# Fitting a helical minibinder to a mycobacterial anti-sigma factor antagonist

How do you cover a greasy patch without stranding the polar groups around it? This site on an anti-sigma factor antagonist from Mycobacteriaceae mixes leucines, methionines and a phenylalanine with serine, aspartate and exposed backbone. A binder has to fit the hydrocarbon while replacing the hydrogen bonds that polar atoms lose when water leaves.

The target sequence: MIDVGNEDAGPAASGTVEEWFGRVVVIAVSGDLDMVTAPRLNVAIDAAIRKDPQALVVDLSAVDFLASAGMGVLIAASQRLANSTGFGVVAHGPATSRPLMLLGIDSLLDVFDTLDEALTSVTTPATRR

The starting minibinder, 86 residues long: SLAEEIVEYLYRSARRQTAGLGPEEKREVFEEAEEVAEEIREVIRVAEEAGLGEEEEHAVIHRLLSLLLRVPRLAAYFRLKKAAAQ

Folding the sequences together gives this model.
């Protein structure tokens, strides 16, 4: 019997978790993504890129507030990975996808409603030319 | 309007980012936010009047993000200053 309550959710809910789906790495972010926590995401992205993934997905499903510093990290990651590695962001709801769309960030990077959609899209080969 | 929605987001961000600061530091951050709000409105007004191509639209997005970052940077400065004094 596991009665976790929510005592273990606090520290895990305020960080990043790396998970692999084949050759796609997913970085799940929890809590606030802001000026204080954005450097942790950047470190996690750097670490994941060094493992040479086919694609990298940042999953914001557990993020409570997406601040502009977090958006900056996402845009920089998308630009860094352009033409070499697939990149996508999972975001839905008022805390994450709305501020992204409000600022037009979805014209700079791919935003998906669900992880399954992101994984399908970033693993689909693009026509080269 | 788009400008007022972004300004509303700016003020929500400022309220979260100033939690725990003293009254004077909060006042200074919200004064910065008022200045940033005016710049956001001007950037968006000019962009909406211009009919921008894709590169210009991306430049506007980066400009808006740069403007939005001024507020949390000031708030972070006050937190670092307070931590160093302890």
């Amino acid at each position: 019997m596991i009665d976790v309550g929510n005592e273990d959710a606090g520290p895990a809910a305020s960080g990043t978790v790396e998970e692999w789906f084949g050759r796609v790495v997913v970085i799940a972010v929890s809590g606030d993504l802001d000026m204080v926590t954005a450097p942790r995401l950047n470190v996690a992205i750097d670490a994941a890129i060094r493992k040479d993934p086919q694609a990298l997905v940042v999953d914001l499903s557990a993020v409570d507030f997406l601040a502009s510093a977090g958006m900056g990290v996402l845009i920089a990651a998308s630009q860094r990975l352009a033409n070499s590695t697939g990149f996508g962001v999972v975001a839905h709801g008022p805390a994450t996808s709305r501020p992204l769309m409000l600022l037009g960030i979805d014209s700079l990077l791919d935003v998906f409603d669900t992880l399954d959609e992101a994984l399908t899209s970033v693993t689909t080969p693009a026509t080269r030319r | 309007s788009l400008a007022e929605e972004i300004v509303e987001y700016l003020y929500r961000s400022a309220r979260r980012q100033t939690a725990g600061l003293g009254p004077e530091e909060k006042r200074e951050v919200f004064e910065e936010a008022e200045e940033v709000a005016e710049e956001i409105r001007e950037v968006i007004r000019v962009a909406e009047e211009a009919g921008l191509g894709e590169e210009e639209e991306h430049a506007v997005i980066h400009r808006l993000l740069s403007l939005l970052l001024r507020v949390p940077r000031l708030a972070a400065y006050f937190r670092l200053k307070k931590a160093a004094a302890q």

The binder meets the target with its first and third helices. Each variant makes one mutation in the current lead, the best design so far. All structures and binding effects here come from computation, not measurement.

## 1. Arg12Tyr

Binder Arg12, on helix 1, has no steady contact with the target. Relative to the starting design, tyrosine makes the predicted interaction stronger, and this variant becomes the current lead.

The new ring rests against target Phe65, which binder Gln17 now also reaches. Binder Tyr9 gives up that contact and a hydrogen bond to the target's Ser68 backbone. Aromatic packing may help, though the neighbouring shifts blur the cause.

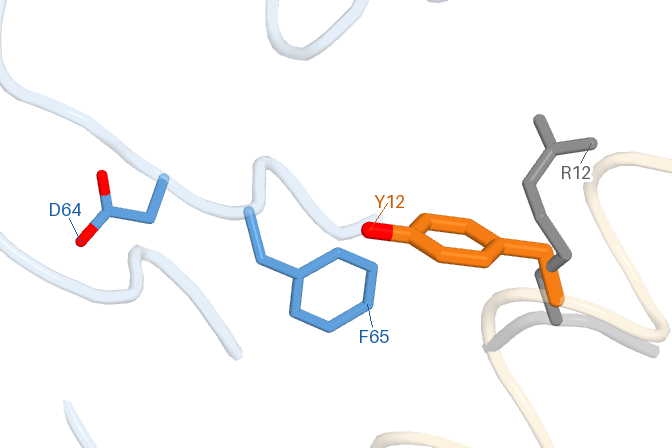
Arg12Tyr beside target Asp64 and Phe65, with the old side chain gray, the new one orange and target residues blue. The close-ups each come from a single predicted structure, whose polar contacts are dashed; some don't hold up in repeat predictions, and the text doesn't count them.

## 2. Leu68Arg

On helix 3, binder Leu68 lies against target Ser68 and Leu103. The arginine variant is predicted to lose much of its affinity and is dropped.

No reliable bound arrangement emerges. A long, charged side chain probably suits this partly greasy spot poorly.

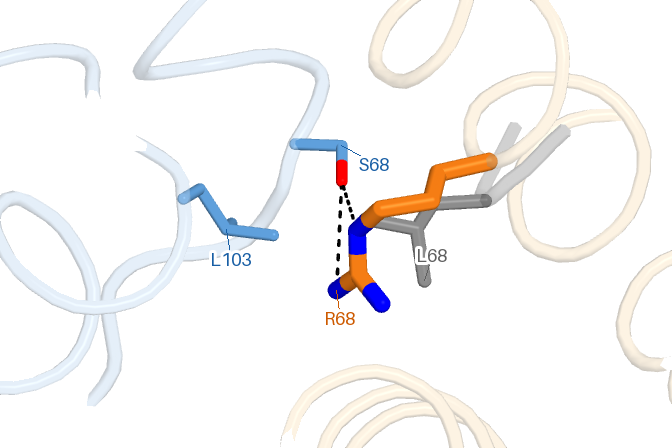
Leu68Arg with target Ser68 and Leu103.

## 3. Gln17Leu

Binder Gln17, on helix 1, touches target Phe65. With leucine, the modelled interaction is disfavoured, so glutamine stays.

Leucine keeps Phe65 and adds target Asp34, but helix 3 loses contacts with target Ser68 and Met35. Those losses, or hydrocarbon beside a carboxylate, may outweigh binder Tyr9's recovered hydrogen bond to the target's Ser68 backbone.

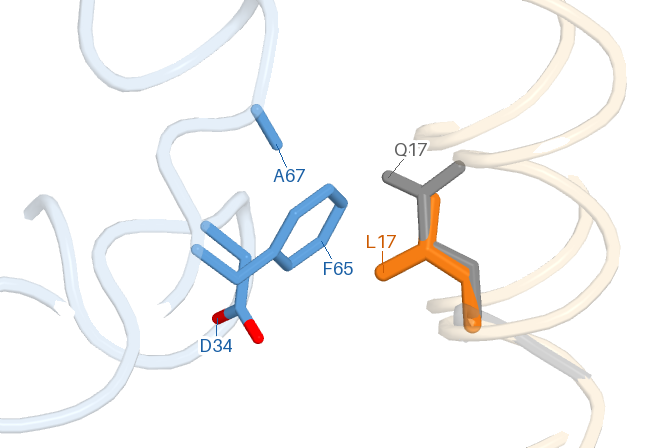
Gln17Leu with target Asp34, Phe65 and Ala67.

## 4. Leu2Phe

Near the start of helix 1, binder Leu2 only grazes target Leu102. The prediction is that phenylalanine weakens binding, and it is not kept.

The ring does settle against Leu102, but the salt bridge from binder Glu5 to target Arg98 disappears, possibly a poor trade.

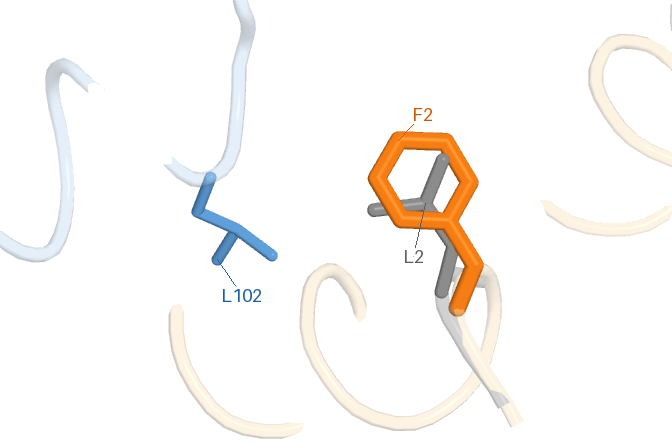
Leu2Phe with target Leu102.

## 5. Ile6Val

Binder Ile6, on helix 1, nestles against target Leu102 and Leu103. Introduce valine and you get essentially no shift in predicted binding. The current lead stands.

Valine reaches both leucines and shares isoleucine's branching next to the backbone, so the extra carbon seems dispensable.

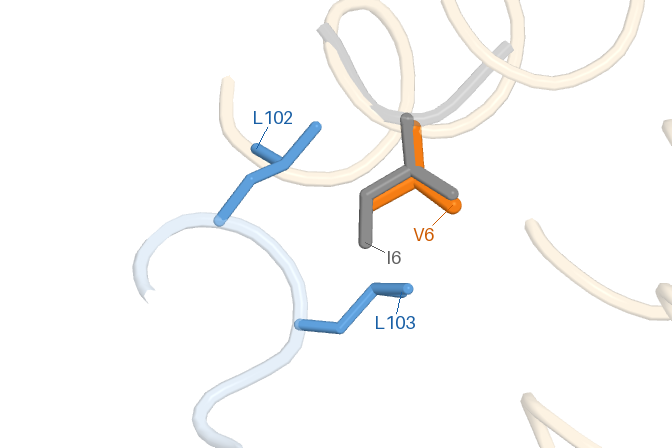
Ile6Val with target Leu102 and Leu103.

## 6. Tyr9Leu

Binder Tyr9, on helix 1, contacts target Met71 and Pro99 and hydrogen-bonds to the target's Leu66 backbone. Leucine makes the computed interaction far weaker than the current lead's and is discarded.

It touches target Pro99 and Leu102 but loses Met71 and the hydrogen bond. Tyrosine's reach and polar tip probably both matter.

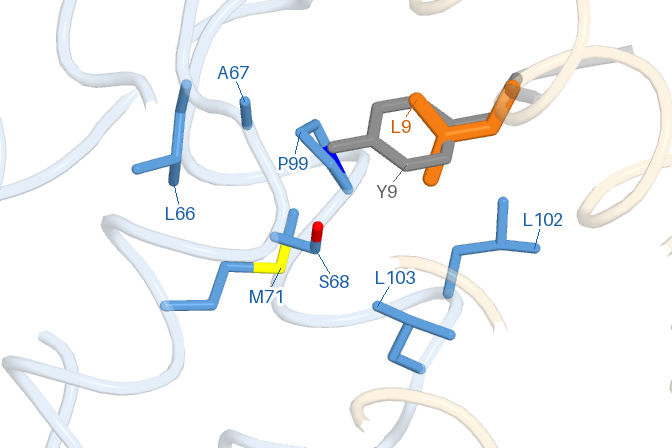
Tyr9Leu with target Leu66, Met71, Pro99 and Leu102.

## 7. Leu69Gln

Binder Leu69, on helix 3, sits against target Ala69. The glutamine variant is expected to roughly keep the current lead's affinity and is not adopted.

Glutamine touches target Ser68 and Ala69, hydrogen-bonding to the serine and to the alanine's backbone. These bonds may only repay the cost of pulling the amide out of water.

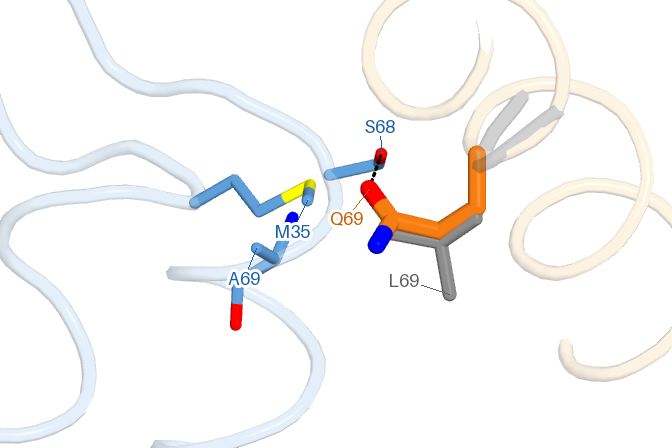
Leu69Gln with target Ser68 and Ala69.

## 8. Tyr9Trp

Tryptophan now replaces binder Tyr9, the partner of target Leu66, Met71 and Pro99. The predicted interaction is disfavoured, and tyrosine remains.

The larger ring keeps Met71 and Pro99 and adds target Ala67, but the Leu66 hydrogen bond goes, as do contacts from binder Leu64 and Leu68. Tryptophan costs less than leucine did, suggesting that a ring does part of the job.

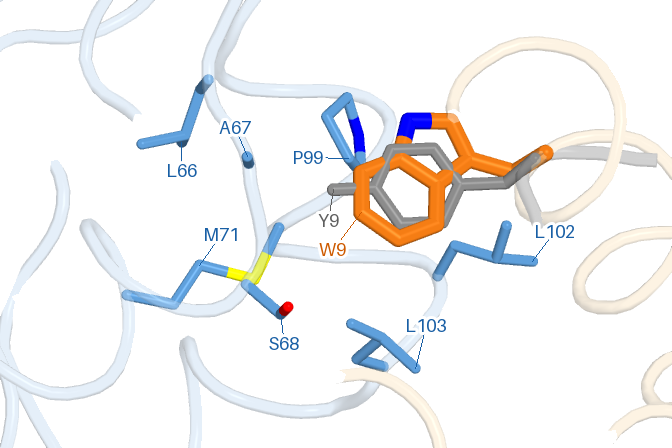
Tyr9Trp with target Leu66, Ala67, Met71 and Pro99.

## 9. Tyr9Gly

Glycine removes the binder side chain that links target Leu66, Met71 and Pro99. The prediction is that this greatly weakens binding, so the current lead is unchanged.

Gly9 makes no steady contact, and binder Ser13 and Gln17 lose target Phe65. Tyrosine appears to anchor this stretch, though glycine may also loosen the helix itself.

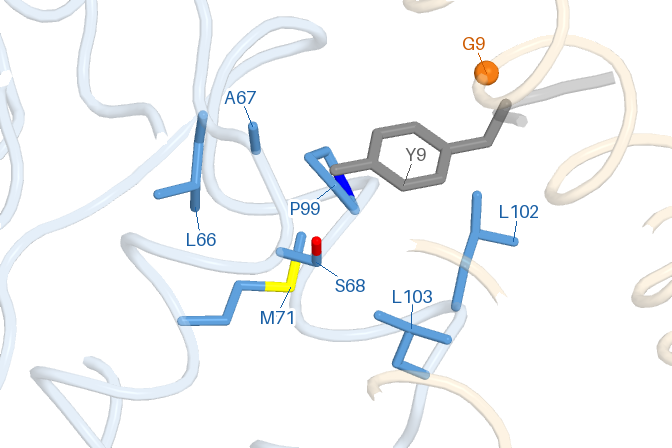
Tyr9Gly with target Leu66, Met71 and Pro99.

## 10. Ile6Asn

Binder Ile6, against target Leu102 and Leu103, becomes a polar residue of similar size. Introduce asparagine and you get a steep decline in predicted binding. Isoleucine stays.

Asn6 holds only Leu102. Target Leu103 gains binder Tyr9 but loses binder Leu64. Leucine side chains offer an amide no hydrogen bonds, which likely explains why valine is tolerated and asparagine is not.

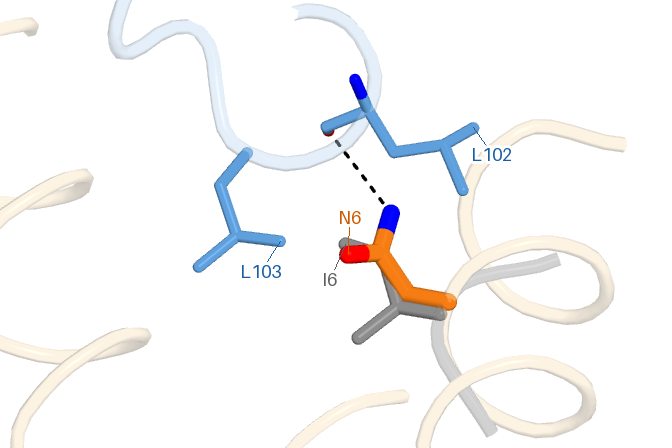
Ile6Asn with target Leu102 and Leu103.

## 11. Ser13Glu

Binder Ser13, on helix 1, touches target Phe65. Glutamate makes the modelled interaction neither clearly stronger nor weaker, and serine is retained.

Glu13 keeps Phe65, reaches target Ala67 and hydrogen-bonds to both the backbone and side chain of target Ser68. Binder Gln17 and Leu68 lose contacts, however, so gains and losses may cancel.

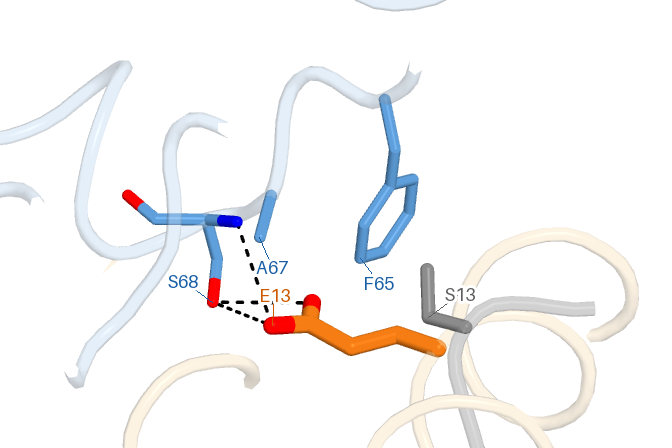
Ser13Glu with target Phe65, Ala67 and Ser68.

## 12. Leu65Gly

Binder Leu65, on helix 3, leans on target Ser68 and Met71. The glycine variant is predicted to lose a great deal of affinity and is set aside.

Its placement on the target is too uncertain to read contacts from. A hole in the hydrophobic interface, a floppier helix, or both could be responsible.

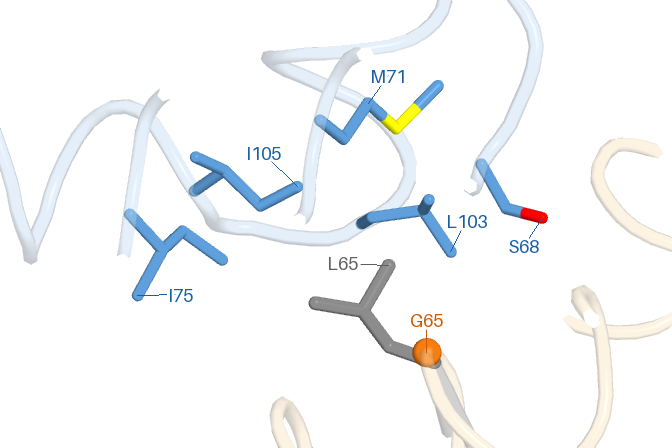
Leu65Gly with target Ser68, Met71 and Ile105.

## 13. His62Tyr

Binder His62, on helix 3, just brushes target Ile75, Gln79 and Leu108. With tyrosine, the computed interaction is largely unaffected, so histidine stays.

Tyr62 lies against target Ile75 and hydrogen-bonds to target Gln79, while binder Leu65 picks up target Ile105. The contacts do not explain why no gain follows.

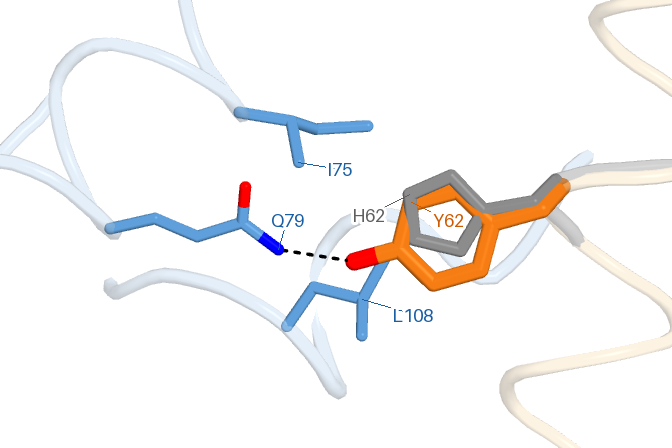
His62Tyr with target Ile75, Gln79 and Leu108.

## 14. Ile6Met

Methionine takes binder Ile6's place against target Leu102 and Leu103. The prediction is that it weakens binding, and it is not carried forward.

Both leucines remain in contact, but the neighbours rearrange, with binder Leu65 replacing binder Leu64 on target Leu103. Being hydrophobic seems insufficient here: a compact, branched shape probably fits better than a long, flexible one.

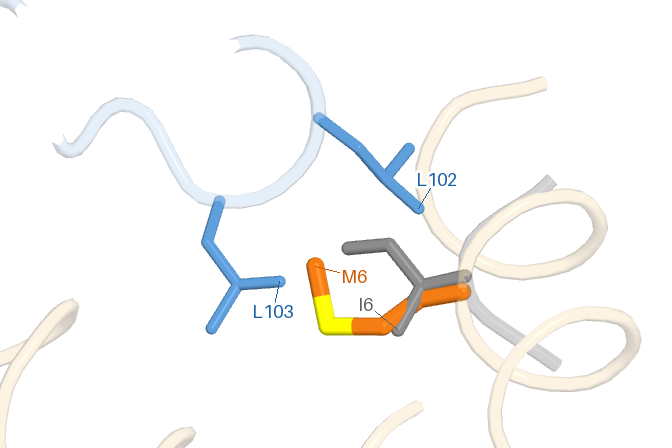
Ile6Met with target Leu102 and Leu103.

## 15. Tyr12Leu

Binder Tyr12 rests on target Phe65. Introduce leucine and you get a large decline in predicted binding, so tyrosine is kept.

Leu12 has no steady target contact, and binder Ser13 and Gln17 also come off Phe65. The cost may reflect this wider loss more than the missing ring alone.

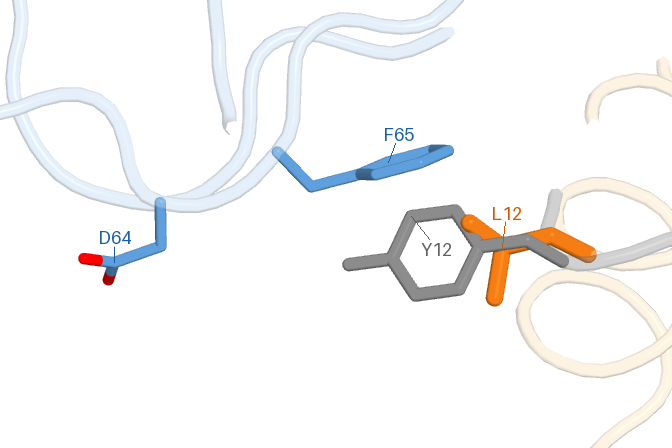
Tyr12Leu with target Asp64 and Phe65.

## 16. Pro72Asp

Binder Pro72, on helix 3, touches target Met35. Aspartate makes the predicted interaction stronger, and this variant becomes the current lead.

Asp72 keeps Met35 and hydrogen-bonds to the target's Ser68 side chain and the backbone of its Ser68 and Ala69. These residues begin a target helix, where free backbone NH groups typically welcome a carboxylate. Such capping plausibly helps, as may removing a proline from the binder's helix.

Elsewhere, binder Arg79 gains a salt bridge to target Asp34, binder Tyr9 regains its bond to the target's Ser68 backbone, and binder Leu65 reaches target Ile105.

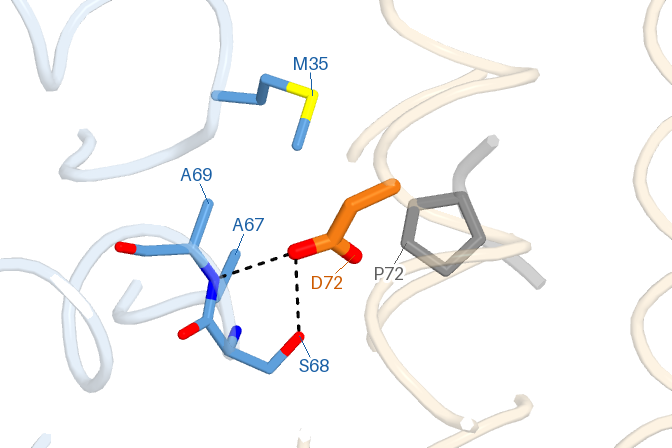
Pro72Asp with target Met35, Ser68 and Ala69.

## 17. Leu64Tyr

Binder Leu64, on helix 3, contacts target Leu103. The tyrosine variant is expected to have about the current lead's affinity, so leucine remains.

Tyr64 keeps Leu103 and hydrogen-bonds to its backbone. Contacts with target Met71 and Leu108 are lost elsewhere, perhaps offsetting the new bond.

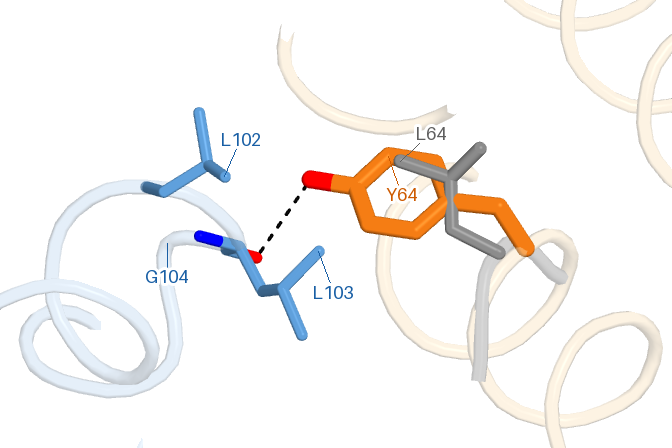
Leu64Tyr with target Leu102, Leu103 and Gly104.

## 18. Tyr12Glu

In the current lead, binder Tyr12 no longer touches the target steadily. With glutamate, the modelled interaction is essentially unaffected, and tyrosine stays.

Glu12 makes no steady contact either, and binder Tyr9 replaces binder Gln17 on target Phe65. The ring's importance at position 12 may therefore depend on the rest of the design, since leucine was tried before Pro72Asp.

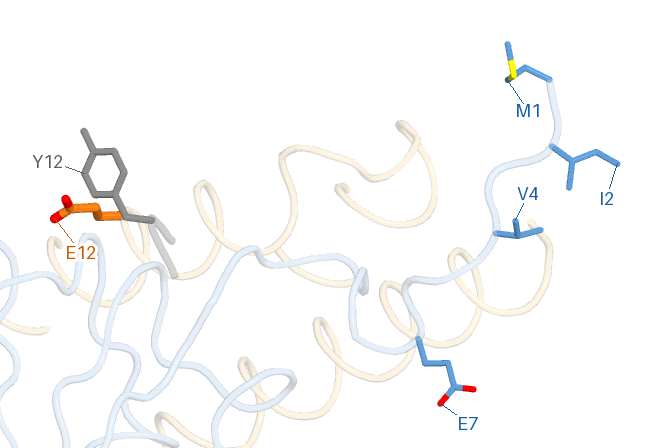
Tyr12Glu with target Met1, Ile2, Val4 and Glu7.

## What the target wants

The best design carries Arg12Tyr and Pro72Asp. It is predicted to bind far better than the starting design, with a confidently modelled interface.

Its sequence: SLAEEIVEYLYYSARRQTAGLGPEEKREVFEEAEEVAEEIREVIRVAEEAGLGEEEEHAVIHRLLSLLLRVDRLAAYFRLKKAAAQ

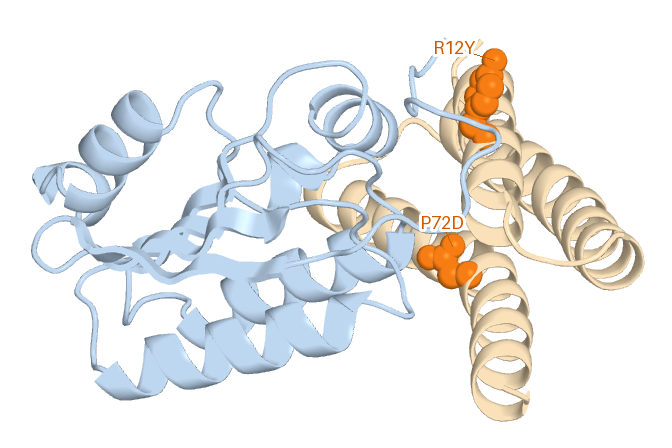
The final complex, with the target pale blue, the binder pale orange and side chains that differ from the start as orange spheres.

The predictions favour a hydrophobic centre with precisely placed polar groups. Binder position 6 wants isoleucine or valine against target Leu102 and Leu103. Position 9 wants tyrosine, which packs against target Met71 and Pro99 while hydrogen-bonding to the target backbone. Binder Leu65 and Leu68 cover target Met71, Ile105 and Leu103, although each faced only one drastic replacement.

Around that centre, the models favour aspartate at binder position 72, facing target Ser68 and Ala69. They also favour keeping helix 1 against target Phe65. Tyrosine at binder position 12 helps initially, but glutamate serves about as well once Asp72 is present.

The predictions argue against glycine at binder positions 9 and 65, arginine at 68, asparagine or methionine at 6, leucine at 9, 12 or 17, tryptophan at 9 and phenylalanine at 2. New hydrogen bonds at binder positions 13, 62, 64 and 69 bring no clear predicted gain, so judge each added contact by what happens to the whole interface.